Side-chain changes in a minibinder against a class-I glutamine amidotransferase

A tyrosine at the end of a surface helix, offering both a broad aromatic face and a hydroxyl group, is the landmark of the site studied here. The target is a class-I glutamine amidotransferase from Bacillota, possibly one domain of a larger protein, and the binder is a helical miniprotein of 78 residues.

Target sequence: MKKLLIIKTGTTFPSILKAHGDFEDFIMNQIEISPKDVHVSSVYKNESLPDLNQVSAIMITGSHSMVTDYENWSVHLSQWLTQLLYQPIPVLGICYGHQLLAQTFGGKADYNPKGIEIGTASIALTEAGEKDSLLGVLPKTFLGHVVHSQSATMLPNHGQVLAQNEMDHHHSFFINKNIWGVQFHPEFNVDIMHSYIHQQEGFLTKKGYNLEKVYASVKEHGYGKLLLQRFMELT

Starting binder sequence: NEEEEKEEIAEILAIMFARQFLPMMEHKIKKGDSEADLEENLENDIKNLKNIFKNIGFDYSEEEVKEMLEEAMEELLQ

Predicted structure:
């Protein structure tokens, strides 16, 4: 039986790990998949990646690392991903994974010139996004939990922008018939989003963010769950 | 034709590898990594690219892969 491959590019904050689990747990809870049907590879710890003939779909997690730091494991993962141009396996990159996919296939990951996006953001589908087999399950305007300093500042030449907002014009993209990226965290819930804001209060204050306003932005929604469940239906 | 298509795919993959490798090497040089460490990274890149080729059905030697990667790096530095 082929499995969902979850590629971990990092781990969450220790307090969140203790209370909620890690990124793979956030994903598995949203899609309600049995752990026996999932293979988790922590590439940031140099764990190996399985043969693709054992893999039905790939999700690449977020990270507290930066794509532009060019850590050895990240460059190795990027290089390994290039073969997916010639393999019809659905791929979803989340946050760090979204940025890494853009960089891998000819685009660019870099610090967002508009700054840090954090909280629950309003995001709009493009015309291409409305027609897309994955993103098209969402309404024209939807909510996404966000926490990122970097973005996919340039997409690959043949990439389609599927979603955007004022803070990030490449909030979601699609390339090569099988590869999606989303900058928002479909695996987060409100409790996790609150915890991410809490862990970064000092940093956000130093950067001039109004914490009350950031916390007030956080809203319950089911769009992330809907997106992840739809992705599993495409496999 | 099939041979021409294979060569185009190989060139695309070599360029994708080089696009990641060059900034990584620049980053490592700024951090003061040794020449031996830099050489090891290049050797690993050649092996990794050869494995990717094998996975998609291309049987290139390490020397052929090294030449492709060096050509890709030269193109990007221009």
């Amino acid at each position: 039986m082929k499995k969902l491959l979850i590629i971990k590019t990092g781990t969450t904050f220790p307090s969140i790990l203790k209370a909620h689990g890690d990124f793979e747990d956030f994903i598995m809870n949203q899609i309600e998949i049995s752990p026996k049907d999932v293979h988790v590879s922590s590439v940031y710890k140099n764990e190996s990646l399985p043969d693709l003939n054992q893999v039905s779909a790939i999700m690449i997690t977020g990270s507290h690392s930066m794509v532009t730091d060019y850590e050895n494991w990240s460059v190795h993962l990027s290089q390994w991903l290039t073969q997916l141009l010639y393999q019809p396996i659905p791929v979803l990159g989340i946050c760090y994974g979204h940025q890494l996919l853009a960089q891998t296939f000819g685009g660019k990951a870099d610090y967002n010139p508009k700054g840090i996006e954090i909280g629950t953001a309003s995001i709009a589908l493009t015309e291409a996004g409305e027609k897309d087999s994955l993103l098209g399950v969402l309404p024209k305007t939807f909510l996404g939990h966000v926490v990122h300093s970097q973005s996919a500042t340039m997409l690959p030449n043949h990439g389609q922008v599927l979603a955007q907002n004022e803070m990030d014009h490449h909030h979601s993209f699609f390339i090569n018939k099988n590869i999606w990226g989303v900058q928002f965290h479909p695996e987060f819930n409100v409790d996790i989003m609150h915890s991410y804001i809490h862990q970064q209060e000092g940093f956000l204050t130093k950067k001039g963010y109004n914490l009350e306003k950031v916390y007030a932005s956080v809203k319950e929604h089911g769009y992330g769950k809907l997106l992840l469940q739809r992705f599993m239906e495409l496999t | 034709n099939e041979e021409e298509e294979k060569e185009e795919i190989a060139e695309i993959l070599a360029i994708m590898f080089a696009r990641q490798f060059l900034p990584m090497m620049e980053h490592k040089i700024k951090k003061g990594d040794s020449e031996a460490d830099l050489e090891e990274n290049l050797e690993n890149d050649i092996k990794n690219l050869k494995n990717i080729f094998k996975n998609i059905g291309f049987d290139y030697s390490e020397e052929e892969v090294k030449e492709m990667l060096e050509e890709a790096m030269e193109e990007l530095l221009q």

That tyrosine is Y86, and its helix also presents V75, S78, Q79, T82, Q83 and L85. The target's T68–N72 and Q103–G107 segments complete the site. The binder's first helix reaches all three regions, while its second meets the stretch from Q79 to Y86. Each round makes one swap in the best design so far, called the incumbent. All structures and binding outcomes here come from computed models of the complex, and none is measured.

1. F17L replaces a phenylalanine in the binder's first helix that rests against the target's Q79. In the F17L variant, predicted recognition of the target is far poorer, and the starting design remains the incumbent. Leucine still touches Q79, and the binder's N48 and I52 now reach it too, while binder R19 loses its hydrogen bond to the backbone of target G107. A branched aliphatic group may fit poorly beside this glutamine, though the contacts hardly explain so large a loss.

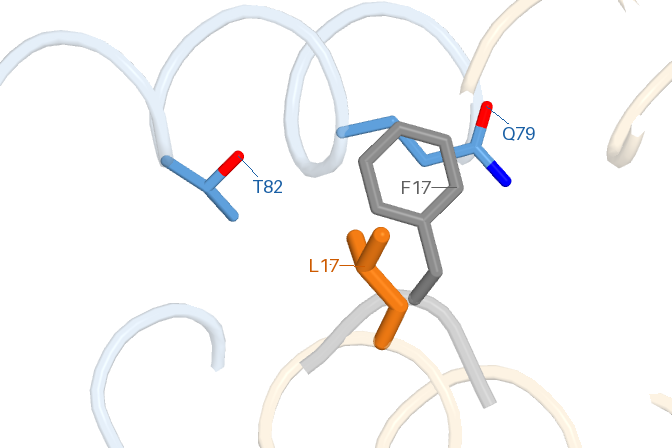
F17L near target Q79 and T82, with the old side chain in gray, the new one in orange and the target's residues in blue. These views use one predicted model apiece and draw its polar contacts as dashes; only those that persist from model to model count as bonds in the text.

2. I9L alters an isoleucine early in the first helix that lies against target Y86. The binder with I9L is predicted to underperform the incumbent and is set aside. Leucine keeps the tyrosine contact and binder M16 gains target T104, but in the second helix I52 leaves target W80 and N55 loses its hydrogen bond to target Q83. Since the two isomers are similarly hydrophobic, leucine's particular shape may be disturbing how the helices sit.

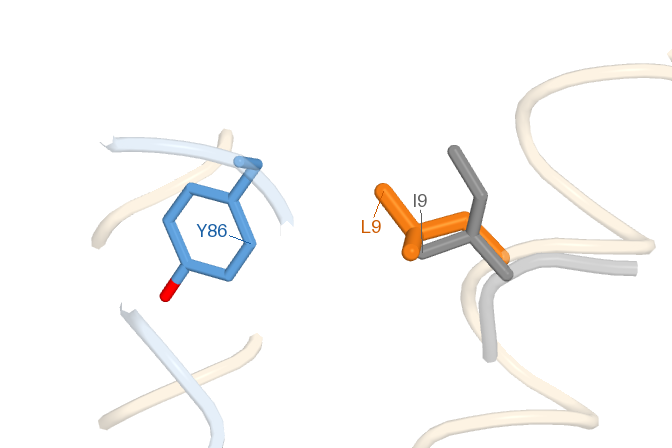
I9L beside the target's Y86.

3. K28Y exchanges a first-helix lysine that donates a hydrogen bond to target N72. The variant's computed affinity decreases, so lysine stays. Tyrosine retains a hydrogen bond to N72 and adds one to the backbone of target Y70, while binder I56 gains target Q87. These contacts do not explain the decline, although a flexible, charged side chain may be better suited to the neighbourhood of the target's acidic D69 and E71.

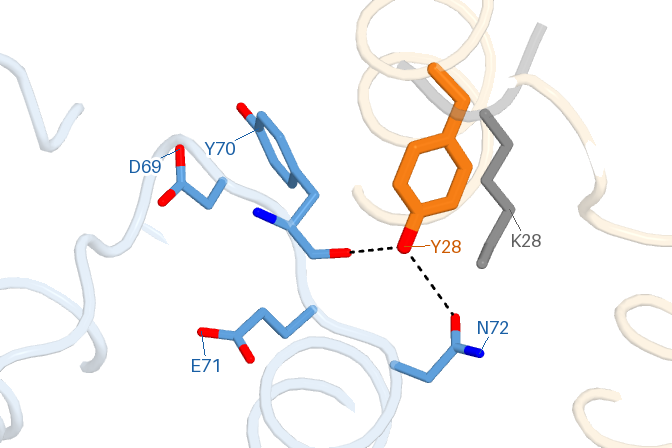
K28Y with the target's D69, Y70, E71 and N72.

4. L13I changes a first-helix leucine that spans target T82 and Y86. The expectation is that L13I leaves binding essentially unchanged, and it is not adopted. Isoleucine keeps Y86 but gives up T82, and binder I56 picks up target Q83. The position apparently tolerates a different shape of nonpolar side chain.

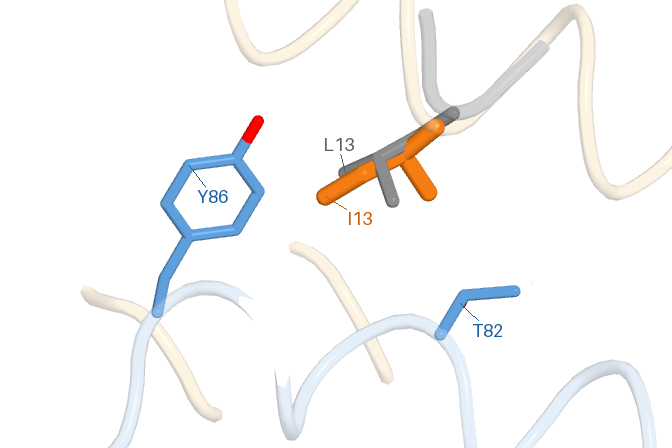
L13I next to target T82 and Y86.

5. D45G removes an aspartate in the binder's second helix that is hydrogen-bonded to target Q79. Modelled recognition of the target is poorer in this variant, which is discarded. Glycine makes no lasting contact, and binder R19 loses its bond to the backbone of target G107. Binder N48 and I52 engage Q79 and binder Q20 leans on target Q103, without making up the difference. The carboxylate is probably a useful partner for the Q79 amide, and glycine may also loosen the helix.

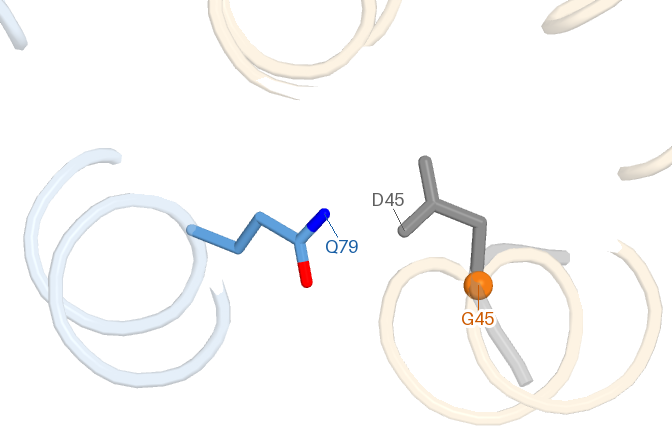
D45G opposite the target's Q79.

6. M24Q replaces a first-helix methionine that lies against target Y70 and V75. The binder with M24Q is predicted to outbind the incumbent and takes its place. Glutamine preserves both contacts and adds hydrogen bonds to the backbone of Y70 and to target N72. The likely advantage is that it has about the reach of methionine but ends in an amide, suited to a spot where nonpolar surface adjoins exposed polar groups.

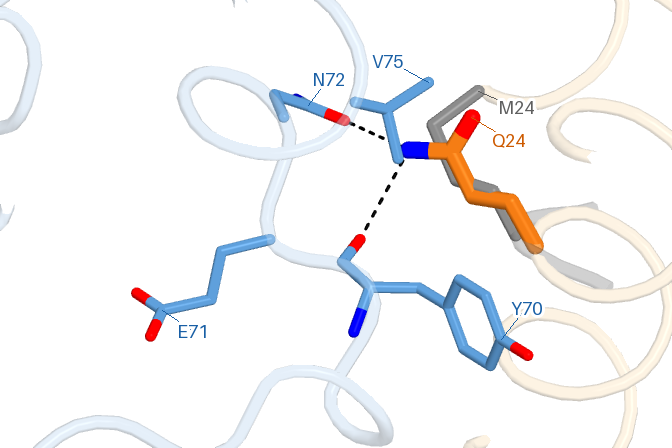
M24Q among target Y70, E71, N72 and V75.

7. K66R substitutes a lysine in the binder's third helix that has no persistent contact with the target. The variant's predicted affinity is maintained, and the M24Q design remains the incumbent. Arginine likewise stays clear of the target, and keeping the same charge away from the interface presumably changes little.

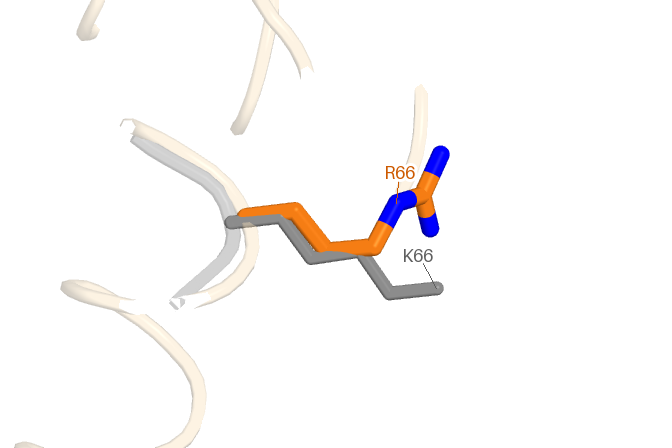
K66R, with no target residue near enough to be drawn.

8. I52L alters a second-helix isoleucine that contacts target W80 and Q83. The models suggest that I52L leaves binding much as it is, so isoleucine is retained. Leucine only grazes target Q79, T82, Q83 and Y86. Binder M16 gains target T104, while binder Q20 leaves target S78 and binder Q24 loses its hydrogen bonds. Close packing at position 52 seems dispensable, and the neutral result cautions against crediting the benefit of Q24 to those bonds alone.

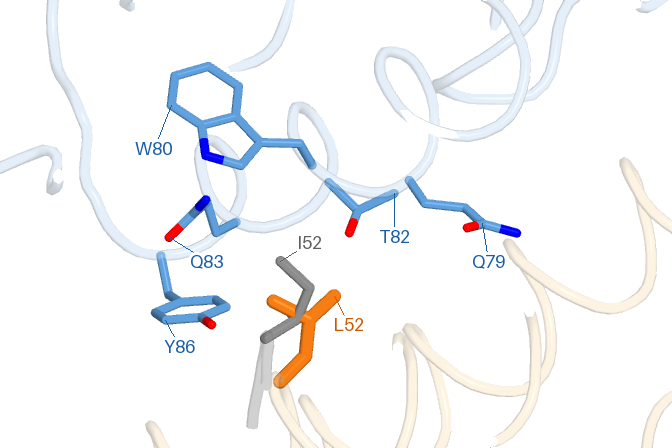
I52L facing target Q79, W80, T82, Q83 and Y86.

9. F17L is now made in the M24Q background, where the phenylalanine still rests against target Q79. Predicted recognition of the target is far poorer, and the swap is rejected. Leucine touches both Q79 and T82, and the second helix rearranges its contacts, with N48 meeting target H76 and I52 moving from target Q83 to Q79. Binder Q24 loses its hydrogen bonds. A large penalty in both backgrounds points to leucine itself, perhaps because its shape shifts the binder along the target helix.

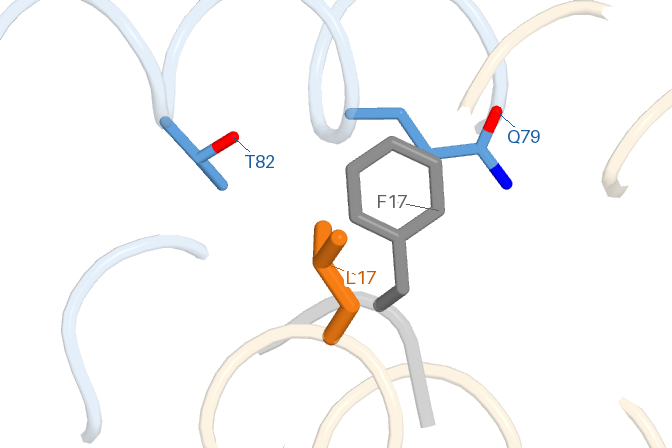
F17L in the M24Q background, with target Q79 and T82.

10. R19H exchanges a first-helix arginine that, in the incumbent, lies over target G106. The binder with R19H is predicted to match the incumbent and is not carried forward. Histidine keeps that contact and forms hydrogen bonds to the backbone of target Q103 and G107. Binder Q20 trades its bond to the Q103 backbone for bonds to the S78 and Q103 side chains. This glycine loop exposes its backbone, and either polar residue appears able to serve it.

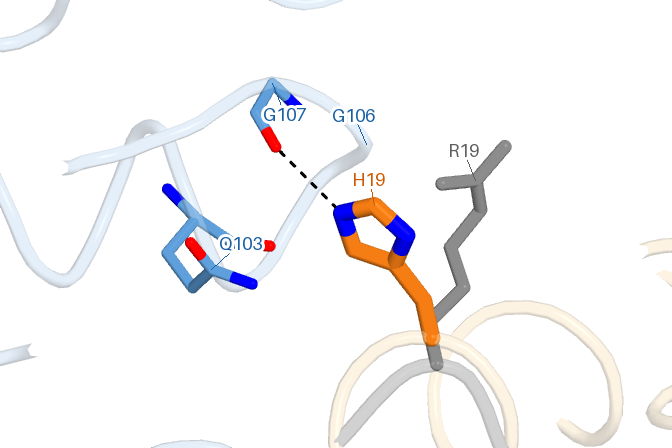
R19H against target Q103, G106 and G107.

11. M16L replaces a first-helix methionine that touches target T82, L85 and F105. The variant's computed affinity increases, and M16L/M24Q becomes the incumbent. Leucine keeps T82 and F105 but no longer reaches L85. Binder R19 gains a hydrogen bond to the backbone of target G106, while binder I52 leaves target W80. A shorter, less flexible hydrophobic side chain may settle into this largely nonpolar patch at a lower entropic cost and let the neighbouring arginine approach the loop.

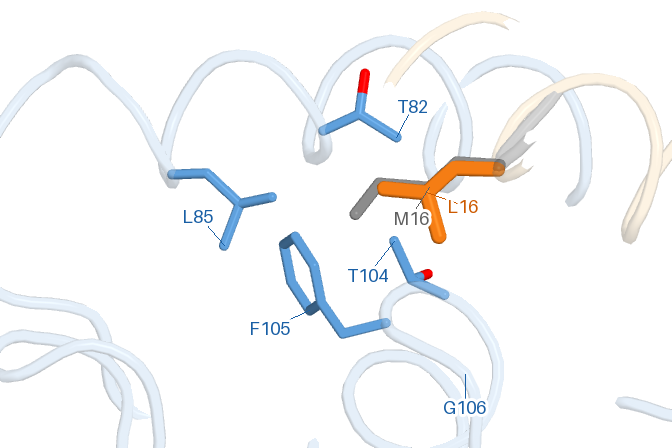
M16L with target T82, L85, T104, F105 and G106.

12. P23G changes a proline within the first helix that sits against target Y70. The prediction is that P23G strengthens binding, making M16L/P23G/M24Q the incumbent. Glycine scarcely brushes Y70, but binder H27 gains a hydrogen bond to the backbone of target T68, and binder N48 gains one to target Q79. Binder L13 moves from target Y86 to L85, L16 leaves target T82, and Q20 loses its bond to the target's Q103 backbone. Removing proline's rigid ring probably lets the helix reseat, although glycine's smallness could also contribute.

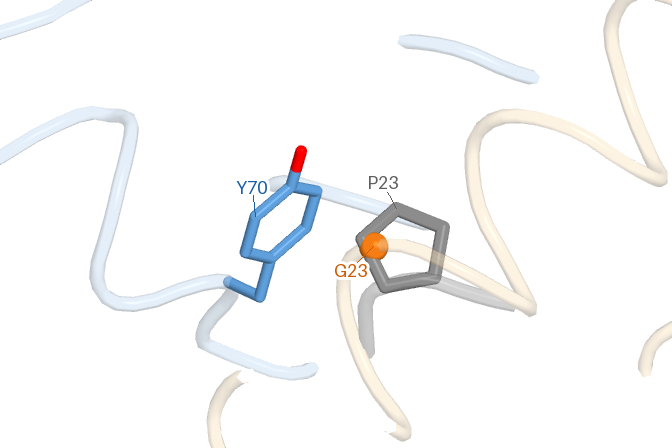
P23G beside the target's Y70.

13. I9M substitutes the first-helix isoleucine that still lies against target Y86. Modelled recognition of the target is intact in this variant, and the incumbent stands. Methionine keeps Y86, binder L13 returns to it from L85, and binder L16 regains target T82. The backbone of binder F17 bonds to target Q79, while the bonds from R19 to target G106 and from N48 to Q79 disappear. Flexible methionine may adapt where leucine does not, though the two are tested in different backgrounds.

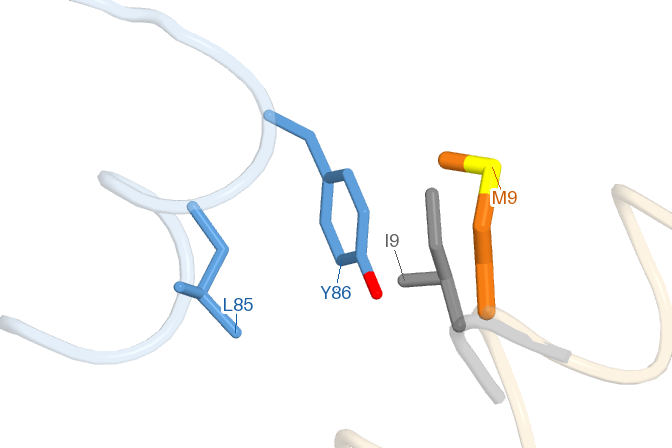
I9M near target L85 and Y86.

14. L13N replaces the first-helix leucine, which now contacts target T82 and L85. The binder with L13N is predicted to underperform the incumbent and is dropped. Asparagine forms hydrogen bonds to target T82 and Y86 but does not keep L85. Among other shifts, binder R19 bonds to the backbone of target Q103 instead of G106, and binder N48 releases target Q79. The new bonds probably fail to repay the loss of hydrophobic contact and the cost of stripping water from an amide.

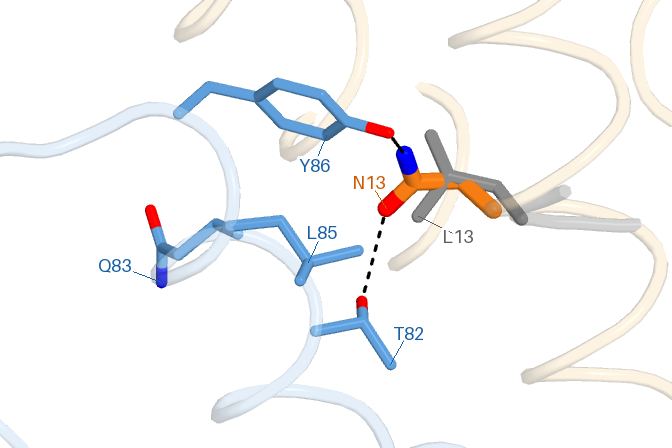
L13N with target T82, Q83, L85 and Y86.

15. I52V shortens the second-helix isoleucine, which in this incumbent leans on target Y86. The variant's expected affinity is maintained, and the swap is not kept. Valine touches target Q83 instead, binder L13 moves from target L85 to Y86, and binder L16 and F17 meet target T82. Neighbouring side chains seem able to make up for a smaller residue here.

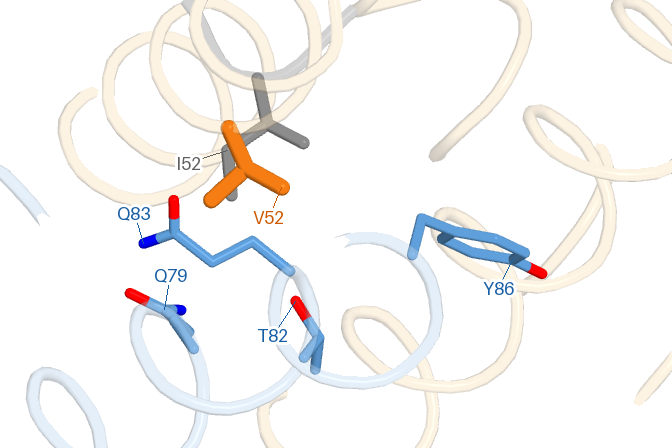
I52V facing target Q79, T82, Q83 and Y86.

16. L13V shortens the first-helix leucine that bridges target T82 and L85. The models indicate that L13V leaves binding about the same, so leucine stays. Valine holds only T82, but binder I9 takes over L85 and binder L16 regains T82. Taken with the isoleucine and asparagine variants, this suggests that nonpolar character matters more than exact size at position 13.

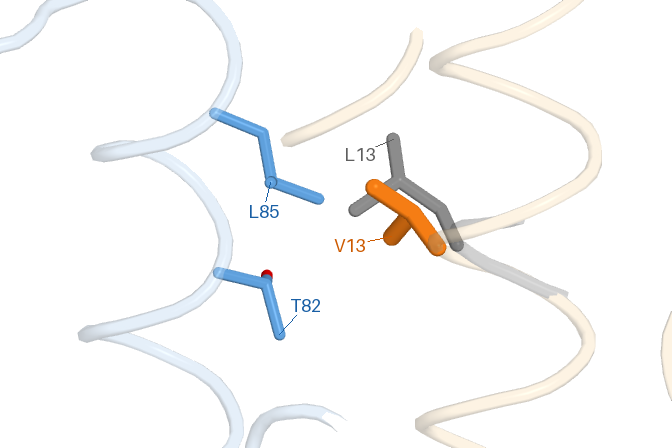
L13V next to target T82 and L85.

17. I52M puts a longer side chain in place of the second-helix isoleucine beside target Y86. Predicted recognition of the target is intact, and the incumbent is unchanged. Methionine reaches both W80 and Y86 on the target, while binder I12 gains target L85 and binder L16 gains target T82. The wider contact brings no evident benefit, consistent with a position that accepts various nonpolar shapes.

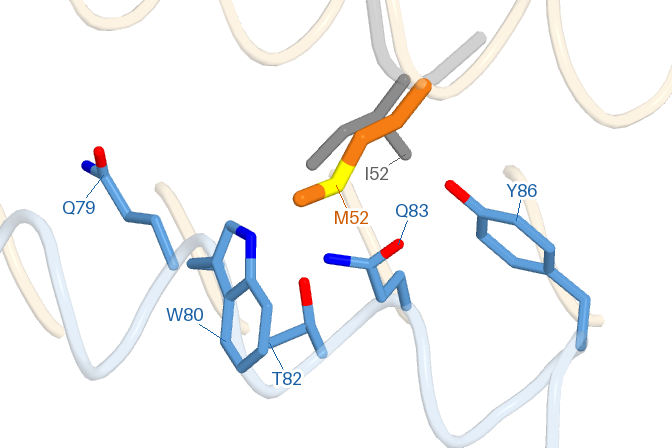
I52M with target Q79, W80, T82, Q83 and Y86.

18. F17S exchanges the first-helix phenylalanine against target Q79 for a small polar residue. The binder with F17S is predicted to match the incumbent, which is retained. Serine forms a hydrogen bond to Q79. Binder L13 moves from target L85 to Y86 as I52 leaves that tyrosine, L16 regains target T82, and R19 bonds to the target's Q103 backbone. An aromatic ring is thus not essential in this background. The glutamine amide may accept either a flat ring or a hydroxyl partner, and leucine supplies neither.

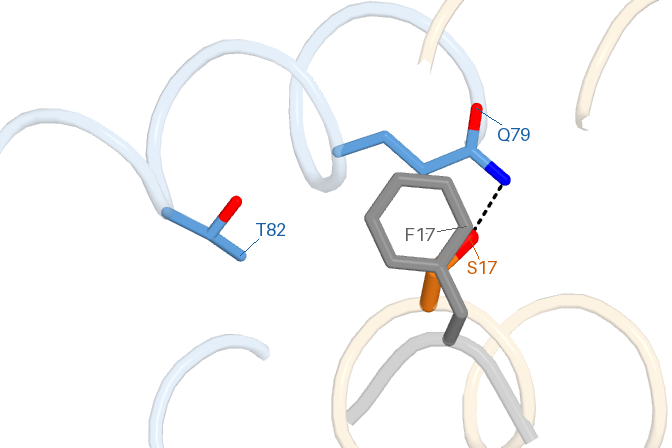
F17S near target Q79 and T82.

The best design overall is M16L/P23G/M24Q, which is predicted to bind far better than the starting design and has a well-defined modelled interface.

Final binder sequence: NEEEEKEEIAEILAILFARQFLGQMEHKIKKGDSEADLEENLENDIKNLKNIFKNIGFDYSEEEVKEMLEEAMEELLQ

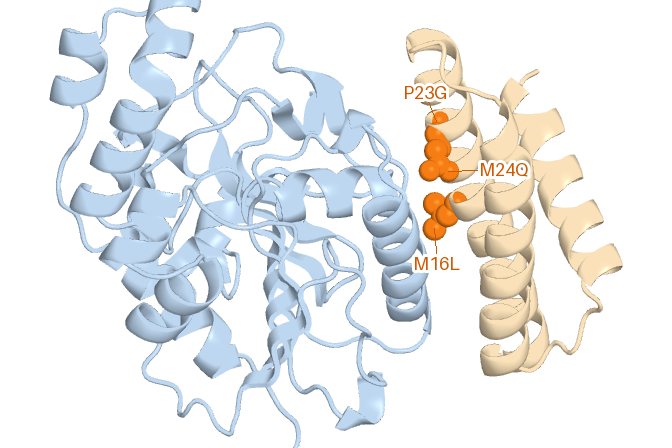
The whole final complex, with the target in pale blue, the binder in pale orange and the side chains that differ from the start as orange spheres.

Against this target, the predictions favor a binder whose first helix carries most of the interface, with a nonpolar face toward target T82, L85, Y86 and F105. On the binder, that means isoleucine or methionine at 9, leucine, isoleucine or valine at 13, and leucine in preference to methionine at 16. In the second helix, I56 and a permissive nonpolar position 52 help to cover Y86.

Elsewhere the predictions favor mostly polar partners. Target Q79 is served by phenylalanine or serine at binder position 17 and by D45, assisted by N48. The target's glycine loop accepts arginine or histidine at 19, with binder Q20 nearby against target S78. The T68–N72 segment is best met by glutamine at 24 and glycine rather than proline at 23, with binder H27 bonding to the target backbone.

The models argue most strongly against leucine at 17, and also against leucine at 9, asparagine at 13, tyrosine at 28 and glycine at 45. Extra hydrogen bonds alone do not ensure better predicted binding, as positions 13 and 28 show, and each side chain should suit the shape and polarity of the surface it covers.